# Reading a minibinder's interface with a DHHA1 domain

Target, a DHHA1 domain-containing protein from Desulfomarina profundi: MEVEQNRCAIVKGDIHLGVAGIVASKLVEHYKVPAVVLGVKEKNDSNQNKTILSGSLRSVDGIDVVSILEKCSHCLIKFGGHDMAAGISLYAKDFNDFKKMFIKELNRSWLLKSHNKVDVTNKIKCTVEELYSGTTLKYLKFLEPFGPGNERPVFIDQNATIHHCRKVGADGVHLQVAIRGKFGNFKGIGFGFGNLLPLLQKNPYGTIIYSPTINRYRGTKSWQIRIIDIIC

Starting binder: MTSKEIIIISKILIQALKNFSAGKRTLDVAEMHMDKVAKQAGEIREKYKDEIADLKDELLALYIERKAEYDEMVRRNQ

The two are predicted to dock like this:
Amino acid sequence: MEVEQNRCAIVKGDIHLGVAGIVASKLVEHYKVPAVVLGVKEKNDSNQNKTILSGSLRSVDGIDVVSILEKCSHCLIKFGGHDMAAGISLYAKDFNDFKKMFIKELNRSWLLKSHNKVDVTNKIKCTVEELYSGTTLKYLKFLEPFGPGNERPVFIDQNATIHHCRKVGADGVHLQVAIRGKFGNFKGIGFGFGNLLPLLQKNPYGTIIYSPTINRYRGTKSWQIRIIDIIC
Amino acid sequence: MTSKEIIIISKILIQALKNFSAGKRTLDVAEMHMDKVAKQAGEIREKYKDEIADLKDELLALYIERKAEYDEMVRRNQ
Repeated sequence: MEVEQNRCAIVKGDIHLGVAGIVASKLVEHYKVPAVVLGVKEKNDSNQNKTILSGSLRSVDGIDVVSILEKCSHCLIKFGGHDMAAGISLYAKDFNDFKKMFIKELNRSWLLKSHNKVDVTNKIKCTVEELYSGTTLKYLKFLEPFGPGNERPVFIDQNATIHHCRKVGADGVHLQVAIRGKFGNFKGIGFGFGNLLPLLQKNPYGTIIYSPTINRYRGTKSWQIRIIDIIC
Repeated sequence: MTSKEIIIISKILIQALKNFSAGKRTLDVAEMHMDKVAKQAGEIREKYKDEIADLKDELLALYIERKAEYDEMVRRNQ
């Protein structure tokens, strides 16, 4: 087990694939590092280059394993999952190349985590103006309907100007804002952010995490930004 | 389209595939979503392959993964 050298736990062996996820979770719990647990899915006794490994990954807060796997994809038959949990398969002959690349990209992720940065690995970098201009929003709309099993993509605008802020809703708990664009403003609503009003009046700059929505009022449709988070 | 728009659109499609879970949807809705994403991803990969470079392989890999999950769901419901 190579935990202390690489800030991760990588286990390959005679492991039943049905429990690989549980084993990975226990390794994360015990060592507080991401864990990769692989077992043999398809053994080829006549040609071990065709032996297929399959297994599970579990991560720690702040380390997006799917983003790391994206950079390792040339070593993999397939991969998929979420930022905290993933599955992979690969040929056994490619394991050492995968391990080397995975550790390399994981070390980069550890360095980024230590800088107190906003985590951008599971969000699409896109200013509000970029999303709402041109054809970009058309492609997003074509993916509707969103819901369970088709969650709406989330965007991050790291250089937003957040002005015309006012408290709305019961007890002023929510925040209505305008996000400045080159040719106009984009209306937004942040549920539960009313307390940020004084801060934004003094310093209207920050990072927003957001999704576009359609506001329907008196038969009129207009685009509105759902603000998920504001980082000042 | 600009190169910047093409990249953003490709990332939207990649994230849509990452967010997809066939097991949380009815069969008809899951099929419709896979068809929509396949059409859009194919269009982007064919027309703008030079502009999206590294993202084109990611799009294909994620599509294959989600298609396999969808096919497994179809098999279980037969």

The site combines a helical face of the target (Thr135 to Leu143), neighbouring strands (Ile124, Phe155) and a loop (Glu144 to Glu151). The binder presents two helices joined by a loop. It has 78 residues, so higher numbers always belong to the target. Every structure and binding outcome here is computed, not measured.

Each mutant is made from, and compared with, the best design so far.

## The binder's loop and first helix

Should we expect S21E to boost binding? Ser21, in the loop, makes a backbone-to-backbone hydrogen bond with Gly149.

Result: Yes, a boost is likely, and S21E is kept. Glu21 makes the same bond, while Lys24 leaves Pro148. These contacts do not explain the gain.

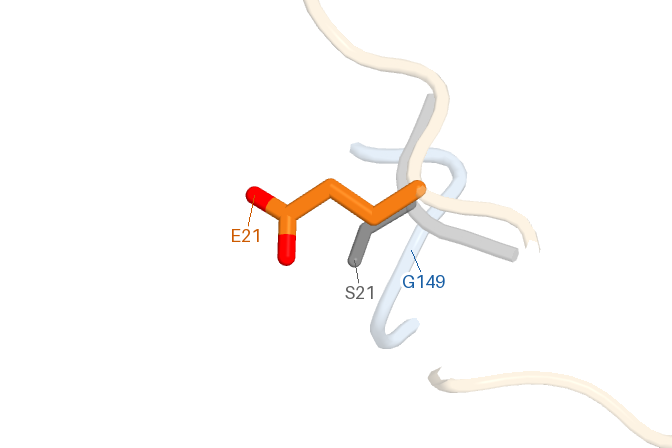
S21E beside target Gly149, with the old side chain gray, the new one orange and the target blue. Only one of the repeated predictions is pictured each time, with dashes for its possible hydrogen bonds; the description keeps to bonds found in a majority of the models.

How does E5K+E21P affect the predicted favourability of binding? Glu5, in the first helix, grazes Ser133 through Thr136; Glu21 bonds to Gly149.

Result: It goes down sharply. Lys5 barely reaches the target, Pro21 has no stable contact, and Asn19 loses Glu151. Proline lacks a backbone NH and restricts the loop, a plausible cause, though the charge reversal may contribute.

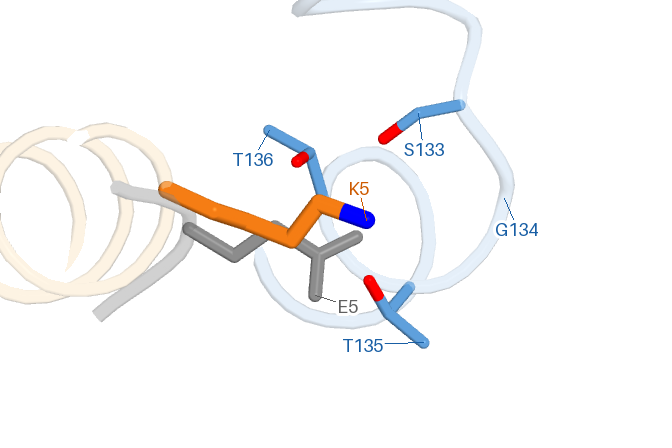
E5K with target Ser133, Gly134, Thr135 and Thr136.

Which label fits F20N: beneficial, detrimental or neutral? Phe20, in the loop, only brushes Gly149.

Result: Beneficial in the prediction, so F20N stays. Asn20 makes no steady contact, but the binder shifts: Ile12 gains Leu140, Thr26 gains Leu143 and Val29 gains Tyr139, while Gln15 and Asn19 lose contacts. Removing the ring may let the helices settle onto hydrophobic surface.

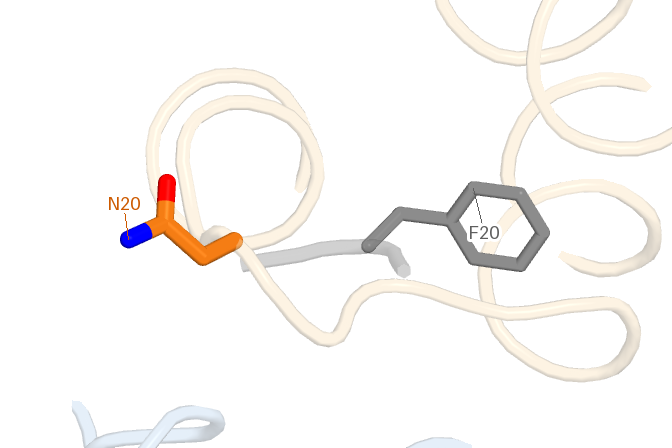
F20N, with the old binder laid onto the new pose and no target residue near enough to draw.

## The target's helical face and its borders

Is I9S+V29H likely to boost binding? Ile9, in the first helix, rests on Thr136 and Tyr139. Val29, in the second, touches Tyr139, Phe142 and Leu143.

Result: No, expect a large decline. Ser9 keeps only Tyr139, and His29 only Phe142. Polar side chains probably cover this greasy patch poorly, though their effects cannot be separated.

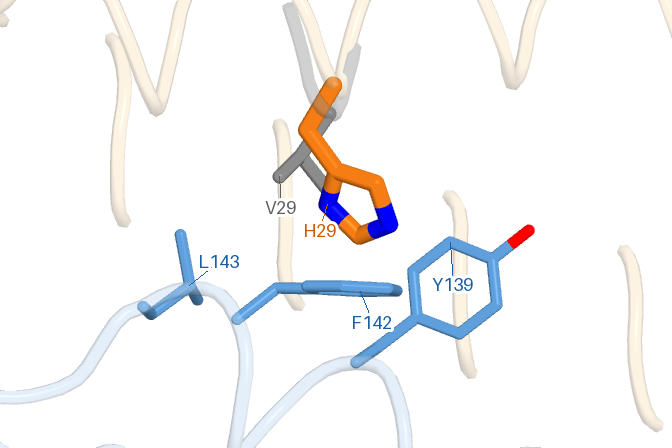
V29H with target Tyr139, Phe142 and Leu143.

What does E5D do to modelled binding? Glu5 now lies against Gly134 and hydrogen-bonds to Thr135.

Result: It is essentially unaffected. The shorter Asp5 keeps Gly134 but loses the bonds to Thr135, suggesting they contribute little.

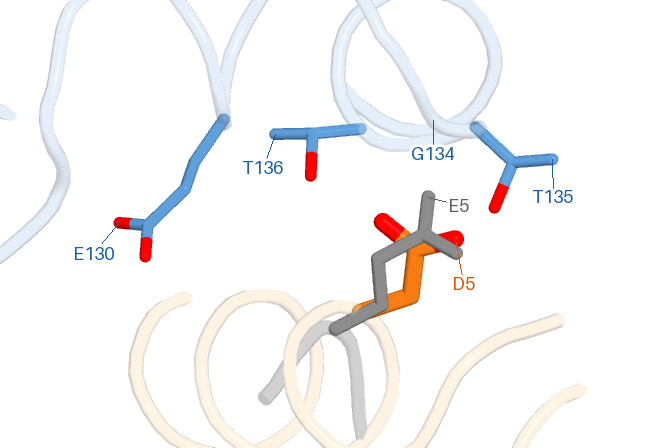
E5D with target Glu130, Gly134, Thr135 and Thr136.

Is N19R beneficial, detrimental or neutral? Asn19, ending the first helix, skims Gly149, Asn150 and Glu151.

Result: Neutral, as predicted here. Arg19 packs against Glu151 and bonds to its backbone. The cost of ordering a long, flexible side chain may offset this.

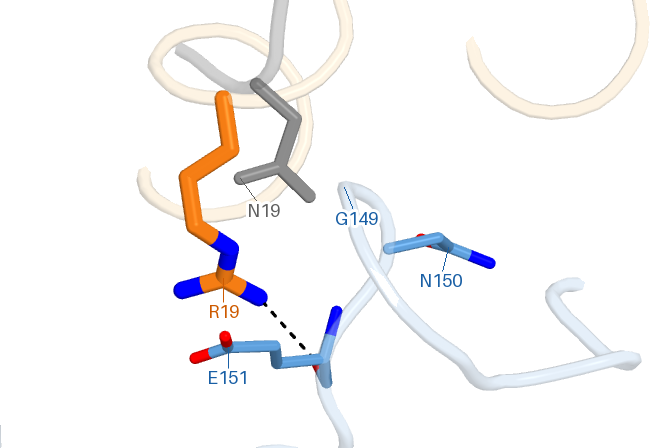
N19R with target Gly149, Asn150 and Glu151.

Should A22L+H33F strengthen binding? Ala22, in the loop, has no lasting target contact; His33, in the second helix, leans on Tyr139.

Result: Yes, a gain is expected, and both substitutions carry forward. Leu22 stays clear of the target and Phe33 retains Tyr139. Asn20 now touches Gly149 and hydrogen-bonds to Asn150 and the Glu151 backbone. A less polar ring may suit Tyr139, and leucine may reshape the loop, but neither is tested alone.

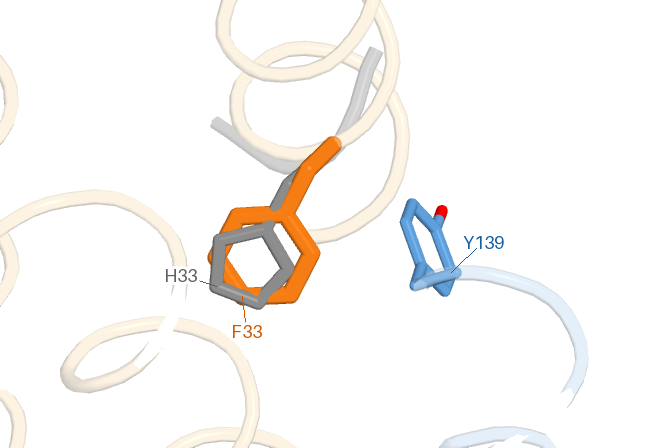
H33F beside target Tyr139.

How does computed binding respond to Q15Y+M32L? Gln15, in the first helix, touches Asn122; Met32, in the second, touches Phe142.

Result: It weakens. Tyr15 trades Asn122 for Pro153, while Leu32 keeps Phe142. Losing glutamine's contact or methionine's flexibility could be responsible.

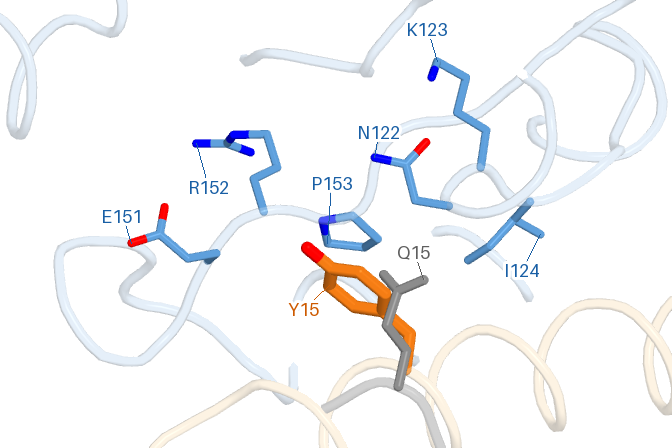
Q15Y with target residues including Asn122, Ile124 and Pro153.

Which label suits I9M+R25K? Ile9 contacts Thr136 and Tyr139. Arg25, in the second helix, packs against Leu143 and Glu144 and bonds to their backbones.

Result: Detrimental, by prediction. Lys25 keeps those contacts and adds a bond to the Pro145 backbone. Met9 loses Thr136, and Val29 and Phe33 lose Tyr139, although Met1 and Met32 gain it. Rearranged packing around Tyr139 may be the cost, but either substitution could matter.

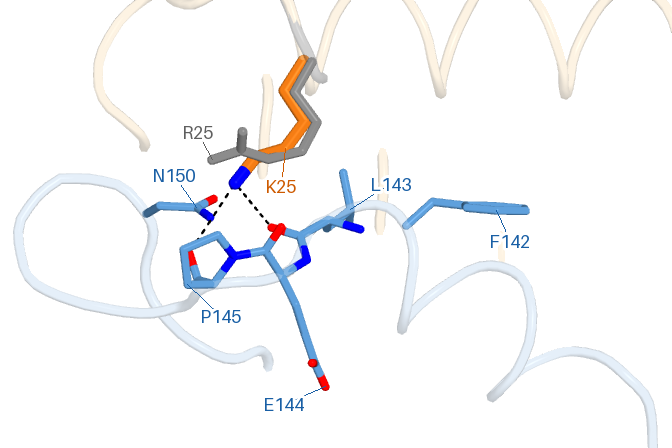
R25K with target residues including Leu143, Glu144 and Pro145.

## Along both binder helices

Can we expect a boost from T26H? Thr26, in the second helix, sits against Leu143.

Result: No, expect little change. His26 bonds to Asn150 instead, while Asn20 loses its bond to that residue. One interaction seems to replace another.

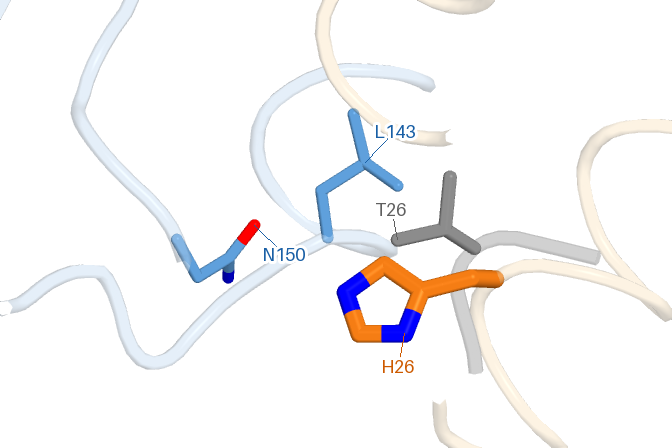
T26H with target Leu143 and Asn150.

How does K11N affect predicted binding? Lys11, in the first helix, lies on Ile124.

Result: It stays about level. Asn11 also reaches Ile124, so lysine's length and charge appear dispensable.

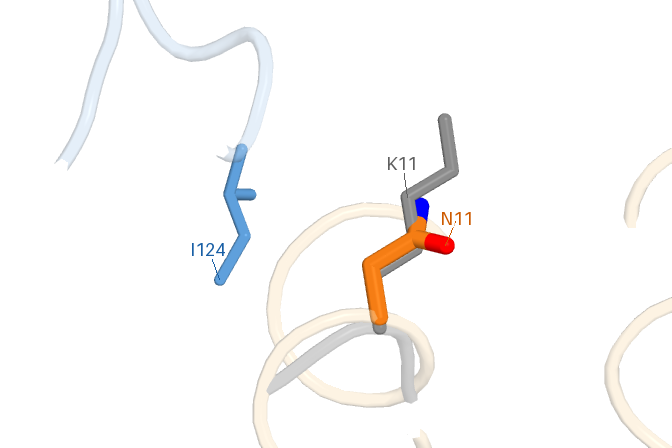
K11N beside target Ile124.

Is E5N+F33Y beneficial, detrimental or neutral? Glu5 touches Gly134 and bonds to the Thr135 backbone; Phe33 meets Tyr139.

Result: Neutral in the model. Asn5 bonds instead to Thr136 and the Ser133 backbone, Tyr33 keeps Tyr139, and Thr26 loses Leu143. Both swaps seem tolerated, unless opposing effects cancel.

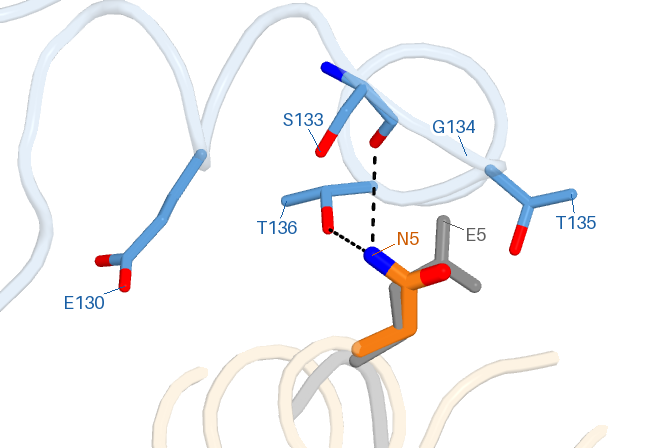
E5N with target Glu130 and Ser133 through Thr136.

Is Q15E+N20Q likely to improve binding? Gln15 touches Asn122; Asn20 contacts Gly149 and bonds to Asn150 and the Glu151 backbone.

Result: No, a decline is expected. Glu15 has no persistent contact. Gln20 still engages the loop, but bonds to Asn150 through that residue's backbone. Losing Asn122 again accompanies a decline, though the longer amide at position 20 could also be responsible.

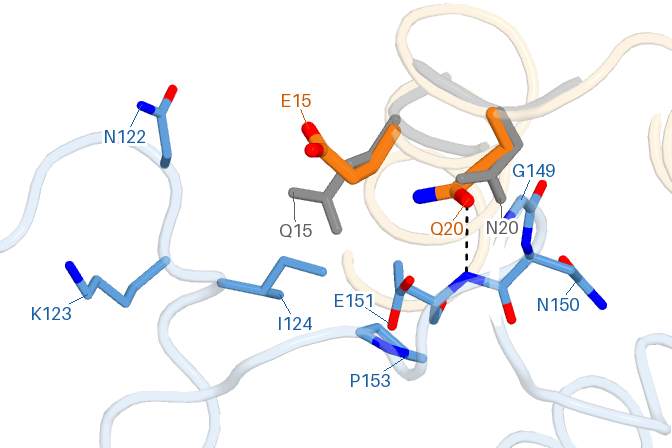
Q15E+N20Q with target residues including Asn122, Gly149, Asn150 and Glu151.

What happens to the modelled favourability of binding with V29Y? Val29 nestles among Tyr139, Phe142 and Leu143.

Result: It drops steeply. Tyr29 keeps those neighbours and bonds to the Tyr139 backbone, but Leu13 and Arg25 lose their packing on Leu143, and Arg25 also on Glu144. The ring probably crowds a space suited to valine, consistent with the decline of the His29 mutant.

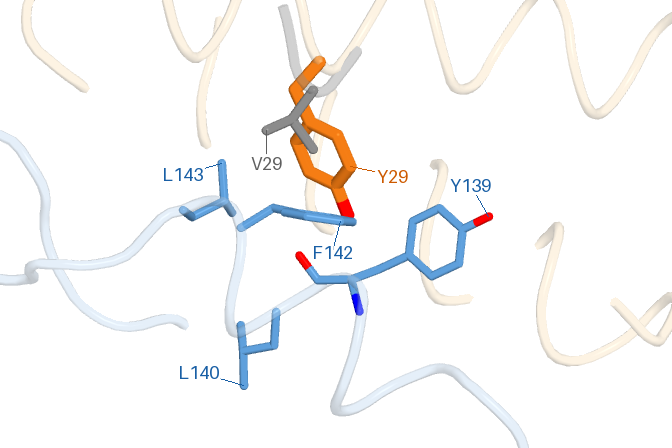
V29Y with target Tyr139, Leu140, Phe142 and Leu143.

Which label applies to N19H? Asn19 now has no regular target contact.

Result: Predicted neutral. His19 only grazes Asn122. As with arginine, this peripheral position seems to matter little.

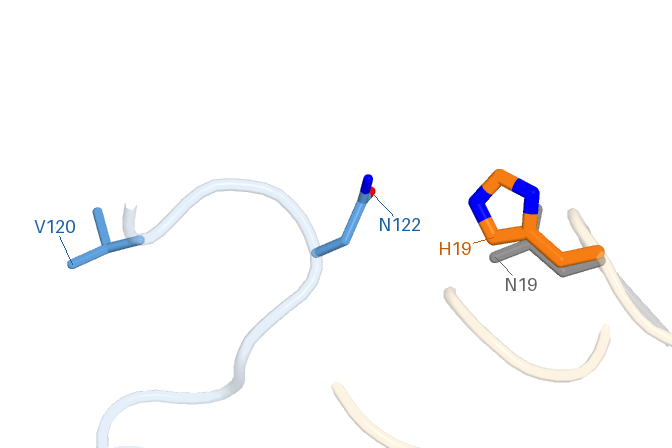
N19H with target Val120 and Asn122.

## The whole interface

The best design overall carries F20N+S21E+A22L+H33F. It is predicted to bind far better than the starting binder, and its interface is modelled with confidence.

Final binder: MTSKEIIIISKILIQALKNNELGKRTLDVAEMFMDKVAKQAGEIREKYKDEIADLKDELLALYIERKAEYDEMVRRNQ

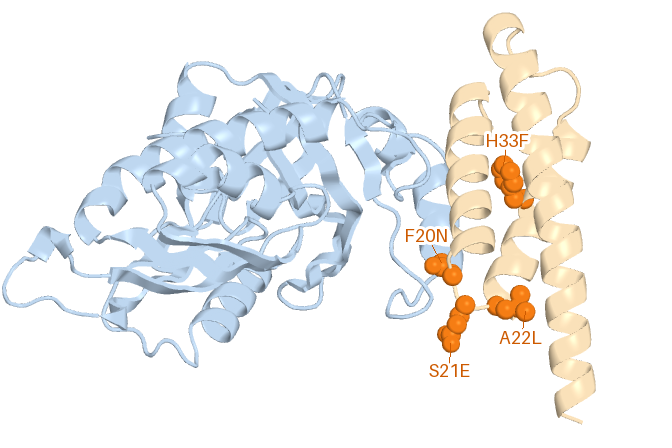
The final complex, with the target pale blue, the binder pale orange and the changed side chains as orange spheres.

The predictions favor hydrophobic coverage of the target's Tyr139, Leu140, Phe142 and Leu143, supplied by binder Ile9, Ile12, Leu13, Val29, Met32 and Phe33. Position 29 appears to need a compact nonpolar side chain, while position 33 accepts phenylalanine and probably tyrosine.

At the target's loop, they favor a small amide at binder position 20, and glutamate over serine at 21, with its backbone bonded to Gly149. Arg25 supplies hydrogen bonds to the Leu143 and Glu144 backbones, and Lys4 pairs with Glu130. Positions 5, 11, 19 and 26 tolerate the polar swaps tried, with lysine at 5 in doubt.

The clearest thing to avoid is a bulky ring at 29. Proline at 21 and replacements for Ile9 or Gln15 are also suspect, although each is tested only alongside another substitution.